# Binding a helix and strand of an HTH asnC-type domain-containing protein

The surface covered by the binder consists of a helix and a neighbouring strand on the target, an HTH asnC-type domain-containing protein. The helix mixes hydrophobic side chains with polar and acidic ones, and a short loop joins it to the strand.

Target sequence: MAQLDELDKAILAQLQSDARKTNREVAAAVGVSPTTALDRTRGLRERGVIRGALLDVDLPSIGRGVQALIAVRVRPPSRRNIEGFRNWVNALPDLVGLYVTTGTEDFILHVAVPDNDALYAFVIDKLTERPEVADVRTSMVFEHSRRTKITPVDR

Starting binder sequence: SNKKHASLPLSDIAFYIGYLNEKVKTAKTKKDKAYATDKFEKIAARAKAQGYKKELKELERIYAKLN

Predicted starting complex, target first:
Amino acid sequence: MAQLDELDKAILAQLQSDARKTNREVAAAVGVSPTTALDRTRGLRERGVIRGALLDVDLPSIGRGVQALIAVRVRPPSRRNIEGFRNWVNALPDLVGLYVTTGTEDFILHVAVPDNDALYAFVIDKLTERPEVADVRTSMVFEHSRRTKITPVDR
Amino acid sequence: SNKKHASLPLSDIAFYIGYLNEKVKTAKTKKDKAYATDKFEKIAARAKAQGYKKELKELERIYAKLN
């Protein structure tokens, strides 16, 4: 885990609140020169602490009003089947997130589709037709909340 | 059909019963009816393979309304 000092944490907090903040805005907020803020922000990116800045898109607004979490169990859980399933499902446009998990399931898929026709097609016509897919369990998502300001853990 | 299918819990089957009911109620064209028939066959095969006899009978009852 990368070692973060108090200035690193303050800069990270600013950029987590709004990644579009200018270097000058960040510097002013954390009480350092623009050169210092720039160097430290560059360092956070170079160390991989900041992996990027992406739009937070409202899925219903772009026509993806139906969301589900789909638990999938792959059998046998061979490297070929696990990797093959992962590669195949990652190519599907309705997949918006993927978790590789321990326990009774091997994957949890977050899908966002236009309607129940598309959900049916994803689950029944695609997932359950895979020979390595042994179990599928669908949970409809009615609300998703994601915290965008994550406090770094102290050593 | 005796094809092997992934296991689905009863809650998923219940969802698909509601889905089929909507498809049957709104089917008007030959294309709509063919679509509903395809979905019935796939859902029913999964219910049958898992021994969900009550659910299979409900699916058959809904499907009978198609024609």

The site runs from target Asn116 to Thr138. The minibinder has 67 residues, so any residue numbered above 100 belongs to the target. All structures and binding outcomes here come from computation, and none has been measured. Each candidate is compared with the parent sequence, meaning the best design so far. The first parent is the starting binder, which cannot be placed reliably on the target.

## The binder's opening loop and helices

Once alanine 6 to isoleucine and serine 7 to tryptophan are made in its opening loop, the binder is predicted to grip the target more loosely than the parent sequence does. Both substitutions add hydrophobic bulk, but neither design has a dependable placement from which to read the cause. The pair is dropped.

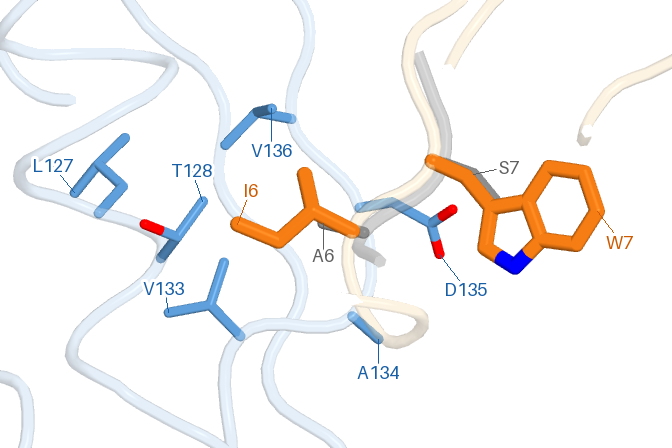
Binder alanine 6 to isoleucine and serine 7 to tryptophan, with old side chains in gray, new ones in orange, and target residues including Thr128, Val133 and Val136 in blue. In every panel, a dashed line is a polar contact in that particular model; the text follows the consensus of the predictions, so the two can differ.

With lysine 23 to asparagine in helix 1, the binder is expected to bind much as before. A long, positive side chain becomes short and neutral, and the binding mode remains unresolved. The parent sequence keeps Lys23.

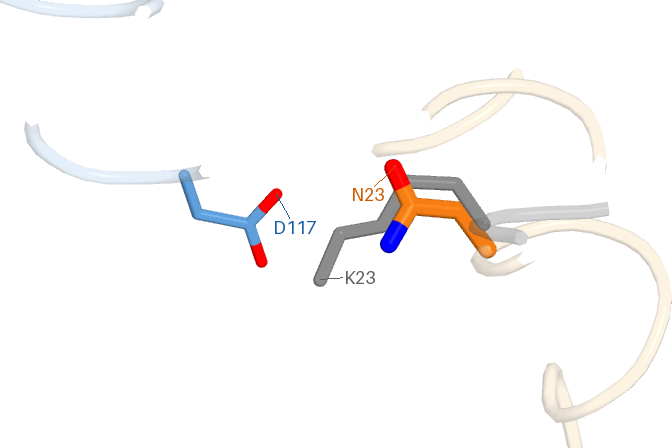
Binder lysine 23 to asparagine, with target Asp117.

Carrying tyrosine 16 to aspartate in helix 1, the candidate is modelled as a weaker binder than its parent. Trading an aromatic ring for a small acid may remove useful packing surface, although no trustworthy contacts confirm this. Tyr16 stays.

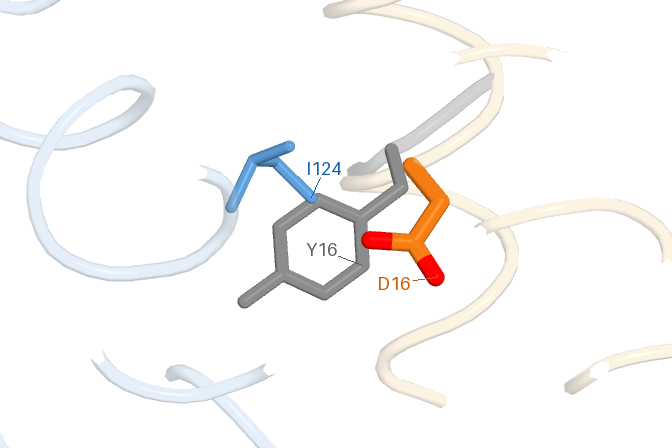
Binder tyrosine 16 to aspartate, with target Ile124 and the old binder laid onto the new pose.

Proline 9 to isoleucine in the loop, together with tyrosine 35 to histidine in helix 2, loosens the predicted grip. One substitution frees the backbone and the other shrinks an aromatic ring. The complex is too uncertain to explain the loss, and neither is kept.

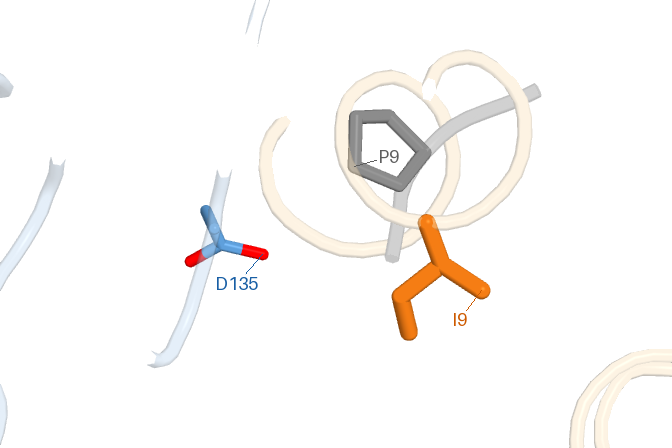
Binder proline 9 to isoleucine, with target Asp135 and the old binder superimposed on the new pose.

After leucine 8 to phenylalanine in the loop, computed binding is about the same. The side chain grows while staying hydrophobic, and the binder still finds no definite seat on the target. Leu8 is retained.

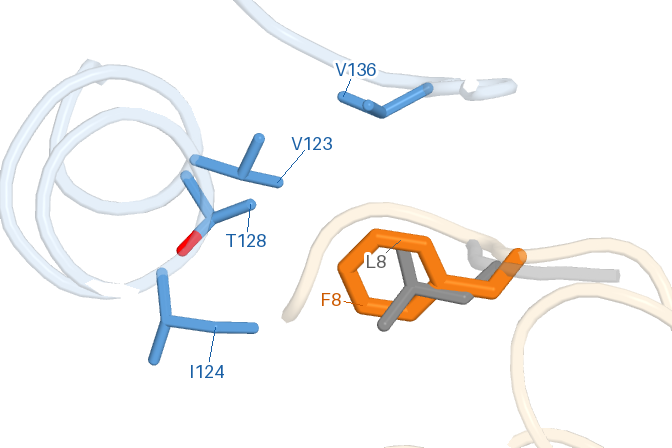
Binder leucine 8 to phenylalanine, with target Val123, Ile124, Thr128 and Val136.

A candidate bearing histidine 5 to asparagine, also in the loop, is predicted to be about as good a binder as its parent. One polar side chain replaces another, with no reliable contacts for either, and the parent sequence stands.

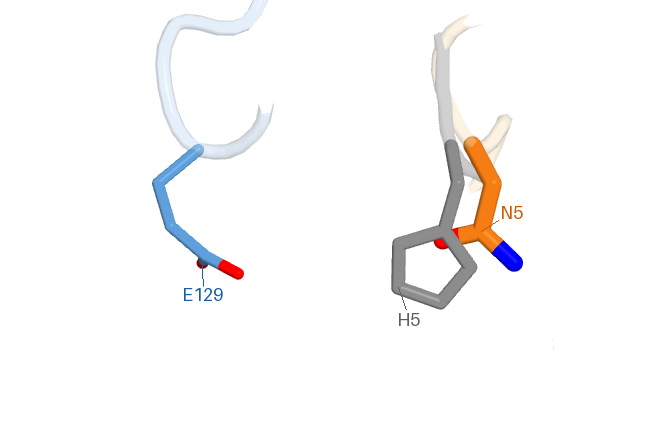
Binder histidine 5 to asparagine, with target Glu129.

Once aspartate 12 to glutamine is made in helix 1, the binder is expected to hold the target more loosely. Glutamine is longer and uncharged. Either difference could matter, and the uncertain structures cannot separate them. Asp12 stays.

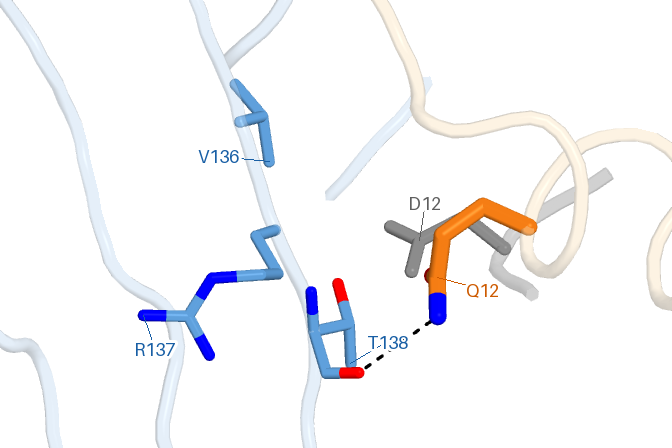
Binder aspartate 12 to glutamine, with target Val136, Arg137 and Thr138.

## The face of the target helix

With tyrosine 19 to phenylalanine in helix 1 and arginine 46 to isoleucine in helix 2, the binder is predicted to bind far more tightly. A well-defined complex now appears, in which binder Phe19 rests against target Asp117 and Tyr120, and binder Ile46 against target Thr128. Removing a hydroxyl and a charge plausibly makes these surfaces easier to bury, though neither substitution can be credited alone. Both enter the parent sequence.

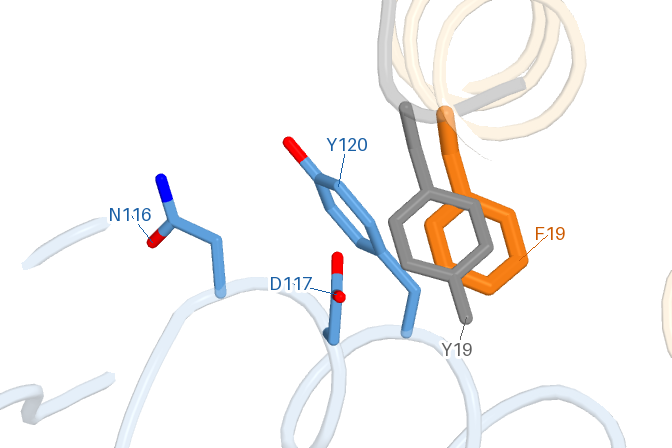
Binder tyrosine 19 to phenylalanine, with target Asn116, Asp117 and Tyr120.

Carrying phenylalanine 15 to isoleucine in helix 1, the candidate is computed to be a weaker binder than this new parent. Phe15 lies against target Tyr120, whereas Ile15 meets Thr138 on the strand. Binder Asp12 gains contacts with Arg137 and Thr138, Phe19 exchanges Asp117 for Asn116, and Ile46 leaves Thr128. The smaller, branched side chain may seat the binder differently, and it is not kept.

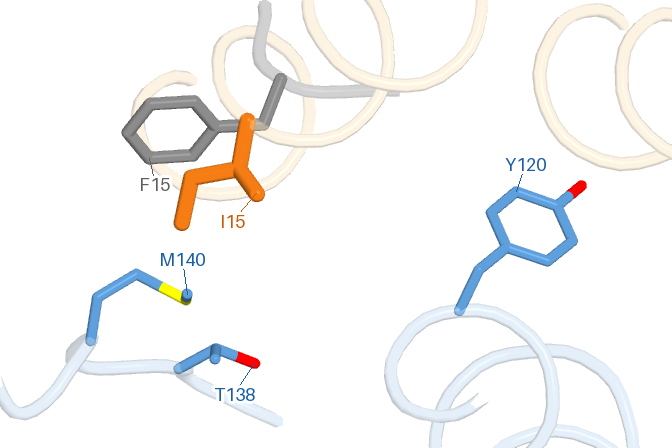
Binder phenylalanine 15 to isoleucine, with target Tyr120, Thr138 and Met140.

Making serine 7 to methionine in the loop and phenylalanine 19 to arginine in helix 1 loosens the modelled grip. Met7 preserves the backbone hydrogen bonds to target Ala134 and Val136. Arg19 still touches Tyr120, adds Asn116 and forms a salt bridge with Asp117, while binder Leu8 loses contact with Val136. A new salt bridge is thus no guarantee of improvement. The individual effects are unknown, and both substitutions are dropped.

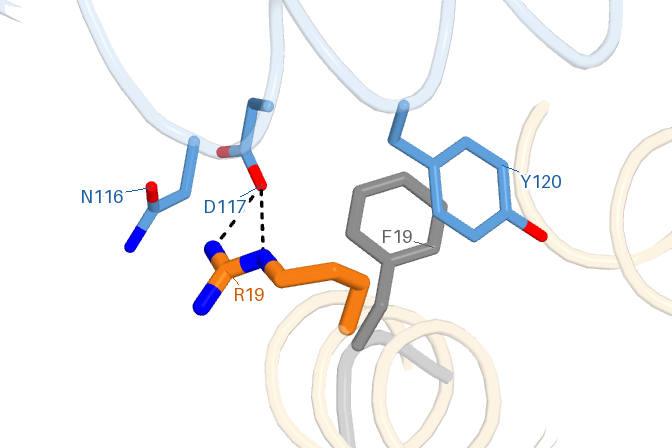
Binder phenylalanine 19 to arginine, with target Asn116, Asp117 and Tyr120.

When lysine 23 to glutamine in helix 1 accompanies lysine 42 to methionine in helix 2, predicted binding is far weaker. In the parent, Lys23 forms a salt bridge with target Asp117, while Lys42 lies on Ile124 and pairs with Asp125. The candidate can no longer be positioned with confidence. Removing both positive charges opposite an acidic helix may be responsible, and the lysines stay.

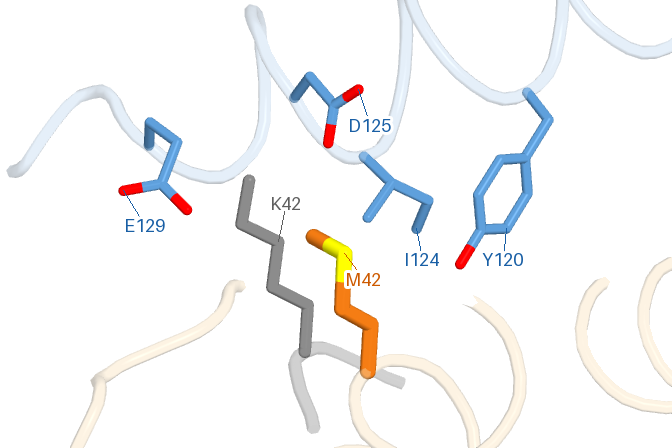
Binder lysine 42 to methionine, with target Tyr120, Ile124, Asp125 and Glu129.

## The target strand and the adjoining end of the helix

Bearing alanine 6 to leucine in the loop and lysine 42 to arginine in helix 2, the candidate is expected to be a weaker binder. Ala6 sits against target Thr128 and Val133, while Leu6 keeps Thr128 and exchanges Val133 for Val123 and Val136. Arg42 reproduces the lysine's contacts, but binder Ile46 loses Thr128. Extra bulk at either position might disturb the fit, and neither substitution is retained.

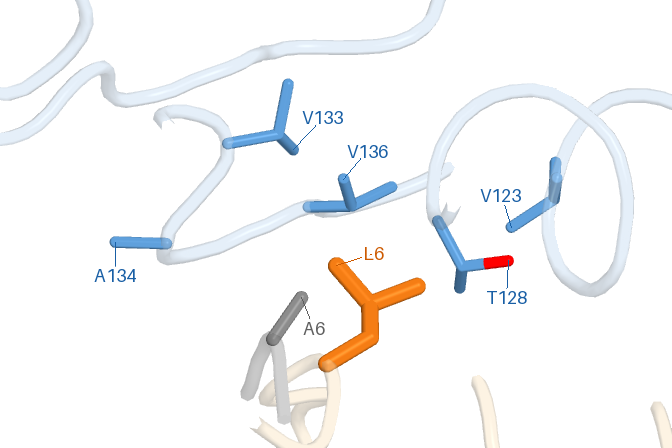
Binder alanine 6 to leucine, with target Val123, Thr128, Val133, Ala134 and Val136.

Once serine 7 to lysine is made in the loop, the binder is predicted to grip more tightly. Both residues bond through their backbone to that of target Ala134 and Val136, so the local contacts do not explain the gain. Elsewhere, binder Phe15 reaches target Leu119, Phe19 reaches Asn116, and Tyr35 gains a hydrogen bond to Asp117. A positive charge may also suit nearby target Asp135, though no salt bridge appears. Lys7 joins the parent sequence.

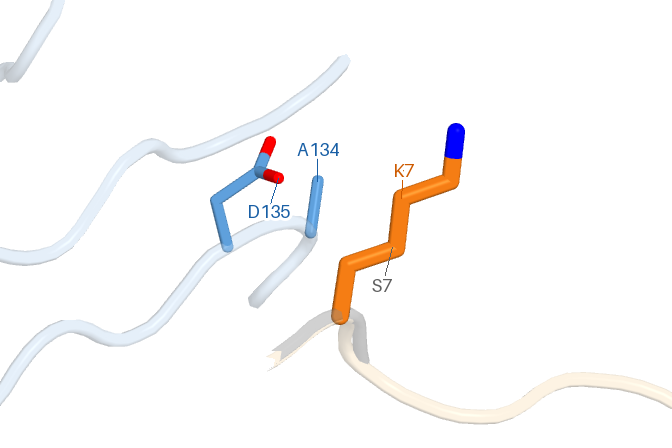
Binder serine 7 to lysine, with target Ala134 and Asp135.

With lysine 42 to tryptophan in helix 2, the binder is modelled as binding far more loosely. The flexible lysine lies along target Ile124 and pairs with Asp125, but with tryptophan the whole complex becomes uncertain. The charge is gone, and the large, rigid ring may be hard to accommodate here. Lys42 remains.

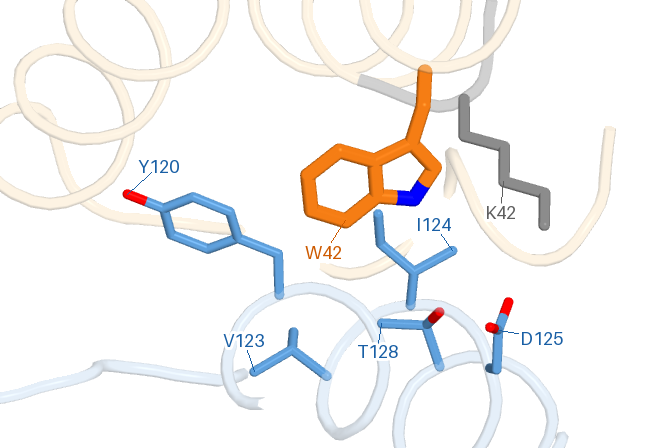
Binder lysine 42 to tryptophan, with target Tyr120, Val123, Ile124, Asp125 and Thr128.

Carrying aspartate 12 to serine in helix 1 and isoleucine 43 to methionine in helix 2, the candidate is predicted to be a far weaker binder. In the parent, Asp12 touches target Arg137 and hydrogen bonds to the backbone and side chain of Thr138, while Ile43 only grazes Tyr120 and Ile124. No reliable arrangement survives the change. Serine may be too short to maintain those bonds, but methionine could also contribute. Both are discarded.

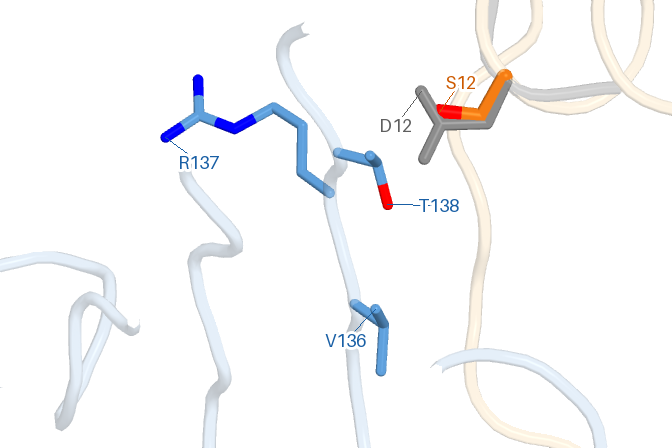
Binder aspartate 12 to serine, with target Val136, Arg137 and Thr138.

## Charged positions around the interface

Making lysine 23 to histidine in helix 1 is expected to loosen the grip. The salt bridge to target Asp117 gives way to a glancing contact. Binder Tyr35 also loses Asp117 and Phe15 loses Leu119, although Tyr16 gains Val123. Histidine, shorter and mostly neutral, seems a poorer partner for the acid. Asparagine may have made little difference earlier because that parent had no settled interface to disturb. Lys23 is kept.

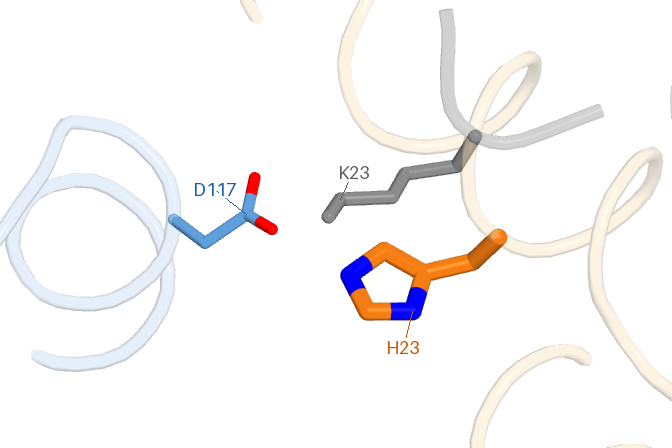
Binder lysine 23 to histidine, with target Asp117.

After aspartate 12 to asparagine in helix 1, computed binding is weaker. Asn12 still touches target Thr138 and bonds to its backbone, but loses the bond to its side chain and the contact with Arg137. Binder Tyr35 also loses its hydrogen bond to Asp117. Since asparagine is nearly the same size as aspartate, the carboxylate itself appears to matter, which also fits the glutamine result. Asp12 stays.

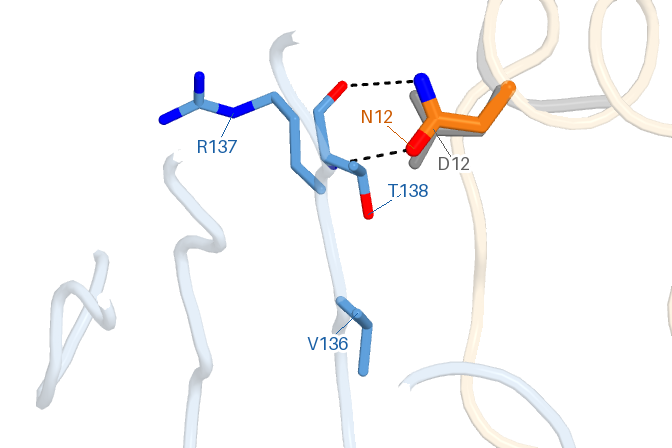
Binder aspartate 12 to asparagine, with target Val136, Arg137 and Thr138.

Bearing lysine 39 to isoleucine in helix 2, the candidate is predicted to be a far stronger binder. Lys39 lies against target Tyr120, makes a backbone hydrogen bond to it and forms a salt bridge with Asp125. Ile39 keeps only the packing, but binder Tyr35 now settles onto Tyr120 and Ile43 onto Ile124. A compact hydrophobic residue probably lets the helices fit together more closely, outweighing the lost polar contacts. Ile39 enters the parent sequence.

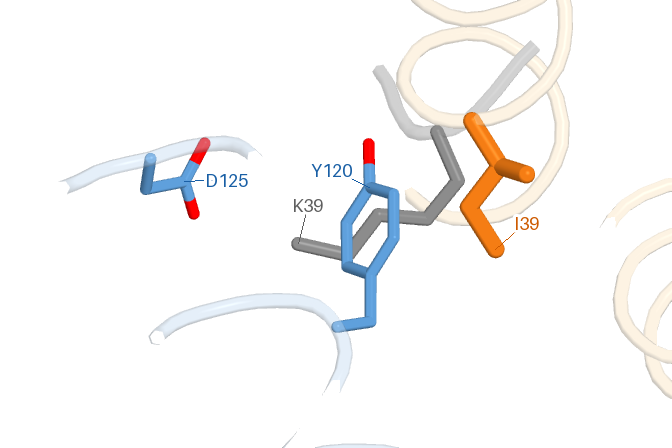
Binder lysine 39 to isoleucine, with target Tyr120 and Asp125.

Once lysine 42 to asparagine is made in helix 2, the binder is expected to grip about as tightly as its parent. Asn42 stays against target Ile124 and replaces the Asp125 salt bridge with a hydrogen bond to Tyr120, while binder Tyr16 loses Ile124. The charge therefore seems dispensable in this parent, suggesting that tryptophan's difficulty lies more in its bulk. The parent sequence is unchanged.

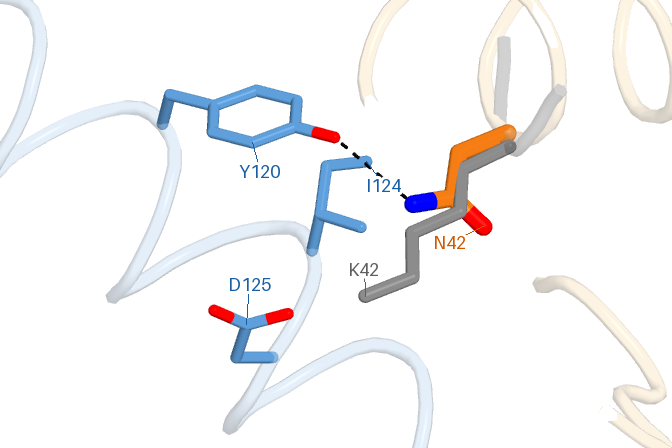
Binder lysine 42 to asparagine, with target Tyr120, Ile124 and Asp125.

## The interface as a whole

The best design combines serine 7 to lysine, tyrosine 19 to phenylalanine, lysine 39 to isoleucine and arginine 46 to isoleucine. It has a confidently modelled interface and is predicted to bind far better than the start.

Final binder sequence: SNKKHAKLPLSDIAFYIGFLNEKVKTAKTKKDKAYATDIFEKIAAIAKAQGYKKELKELERIYAKLN

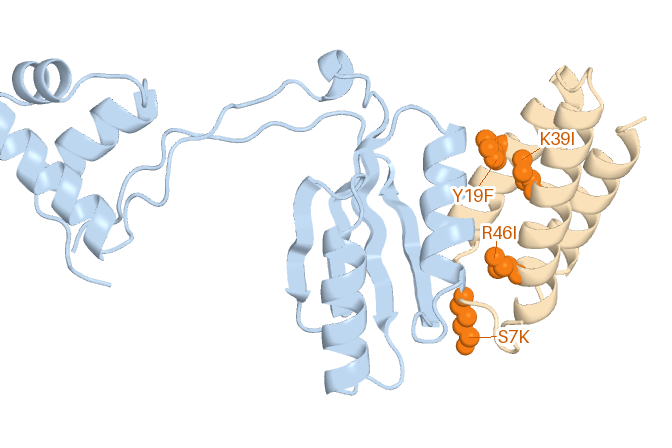
The whole final complex, with the target in pale blue, the binder in pale orange and side chains that differ from the start as orange spheres.

Against the target helix, the predictions favor aromatic and compact hydrophobic side chains centred on Tyr120 and Ile124. Binder Tyr16, Phe19, Tyr35, Ile39 and Ile43 cover this patch, and Phe15 extends it to target Asn116 and Leu119. Binder Ile46 makes no contact in the final complex, so its own contribution is unclear.

Along the target strand, they favor backbone pairing through binder position 7, where lysine does better than serine, and an aspartate at position 12 to meet target Arg137 and Thr138. Target Asp117 is well served by a salt bridge from binder Lys23 and a hydrogen bond from Tyr35. Binder position 42 accepts lysine or asparagine, both polar and able to touch Ile124.

The predictions argue against tryptophan at binder position 42, a neutral amide at 12, histidine at 23, and replacing the rings at 15 and 16 with isoleucine and aspartate respectively. Larger residues at 6 and arginine at 19 are suspect, though tested only in pairs. Above all, they favor close hydrophobic packing around target Tyr120, even at the cost of a salt bridge.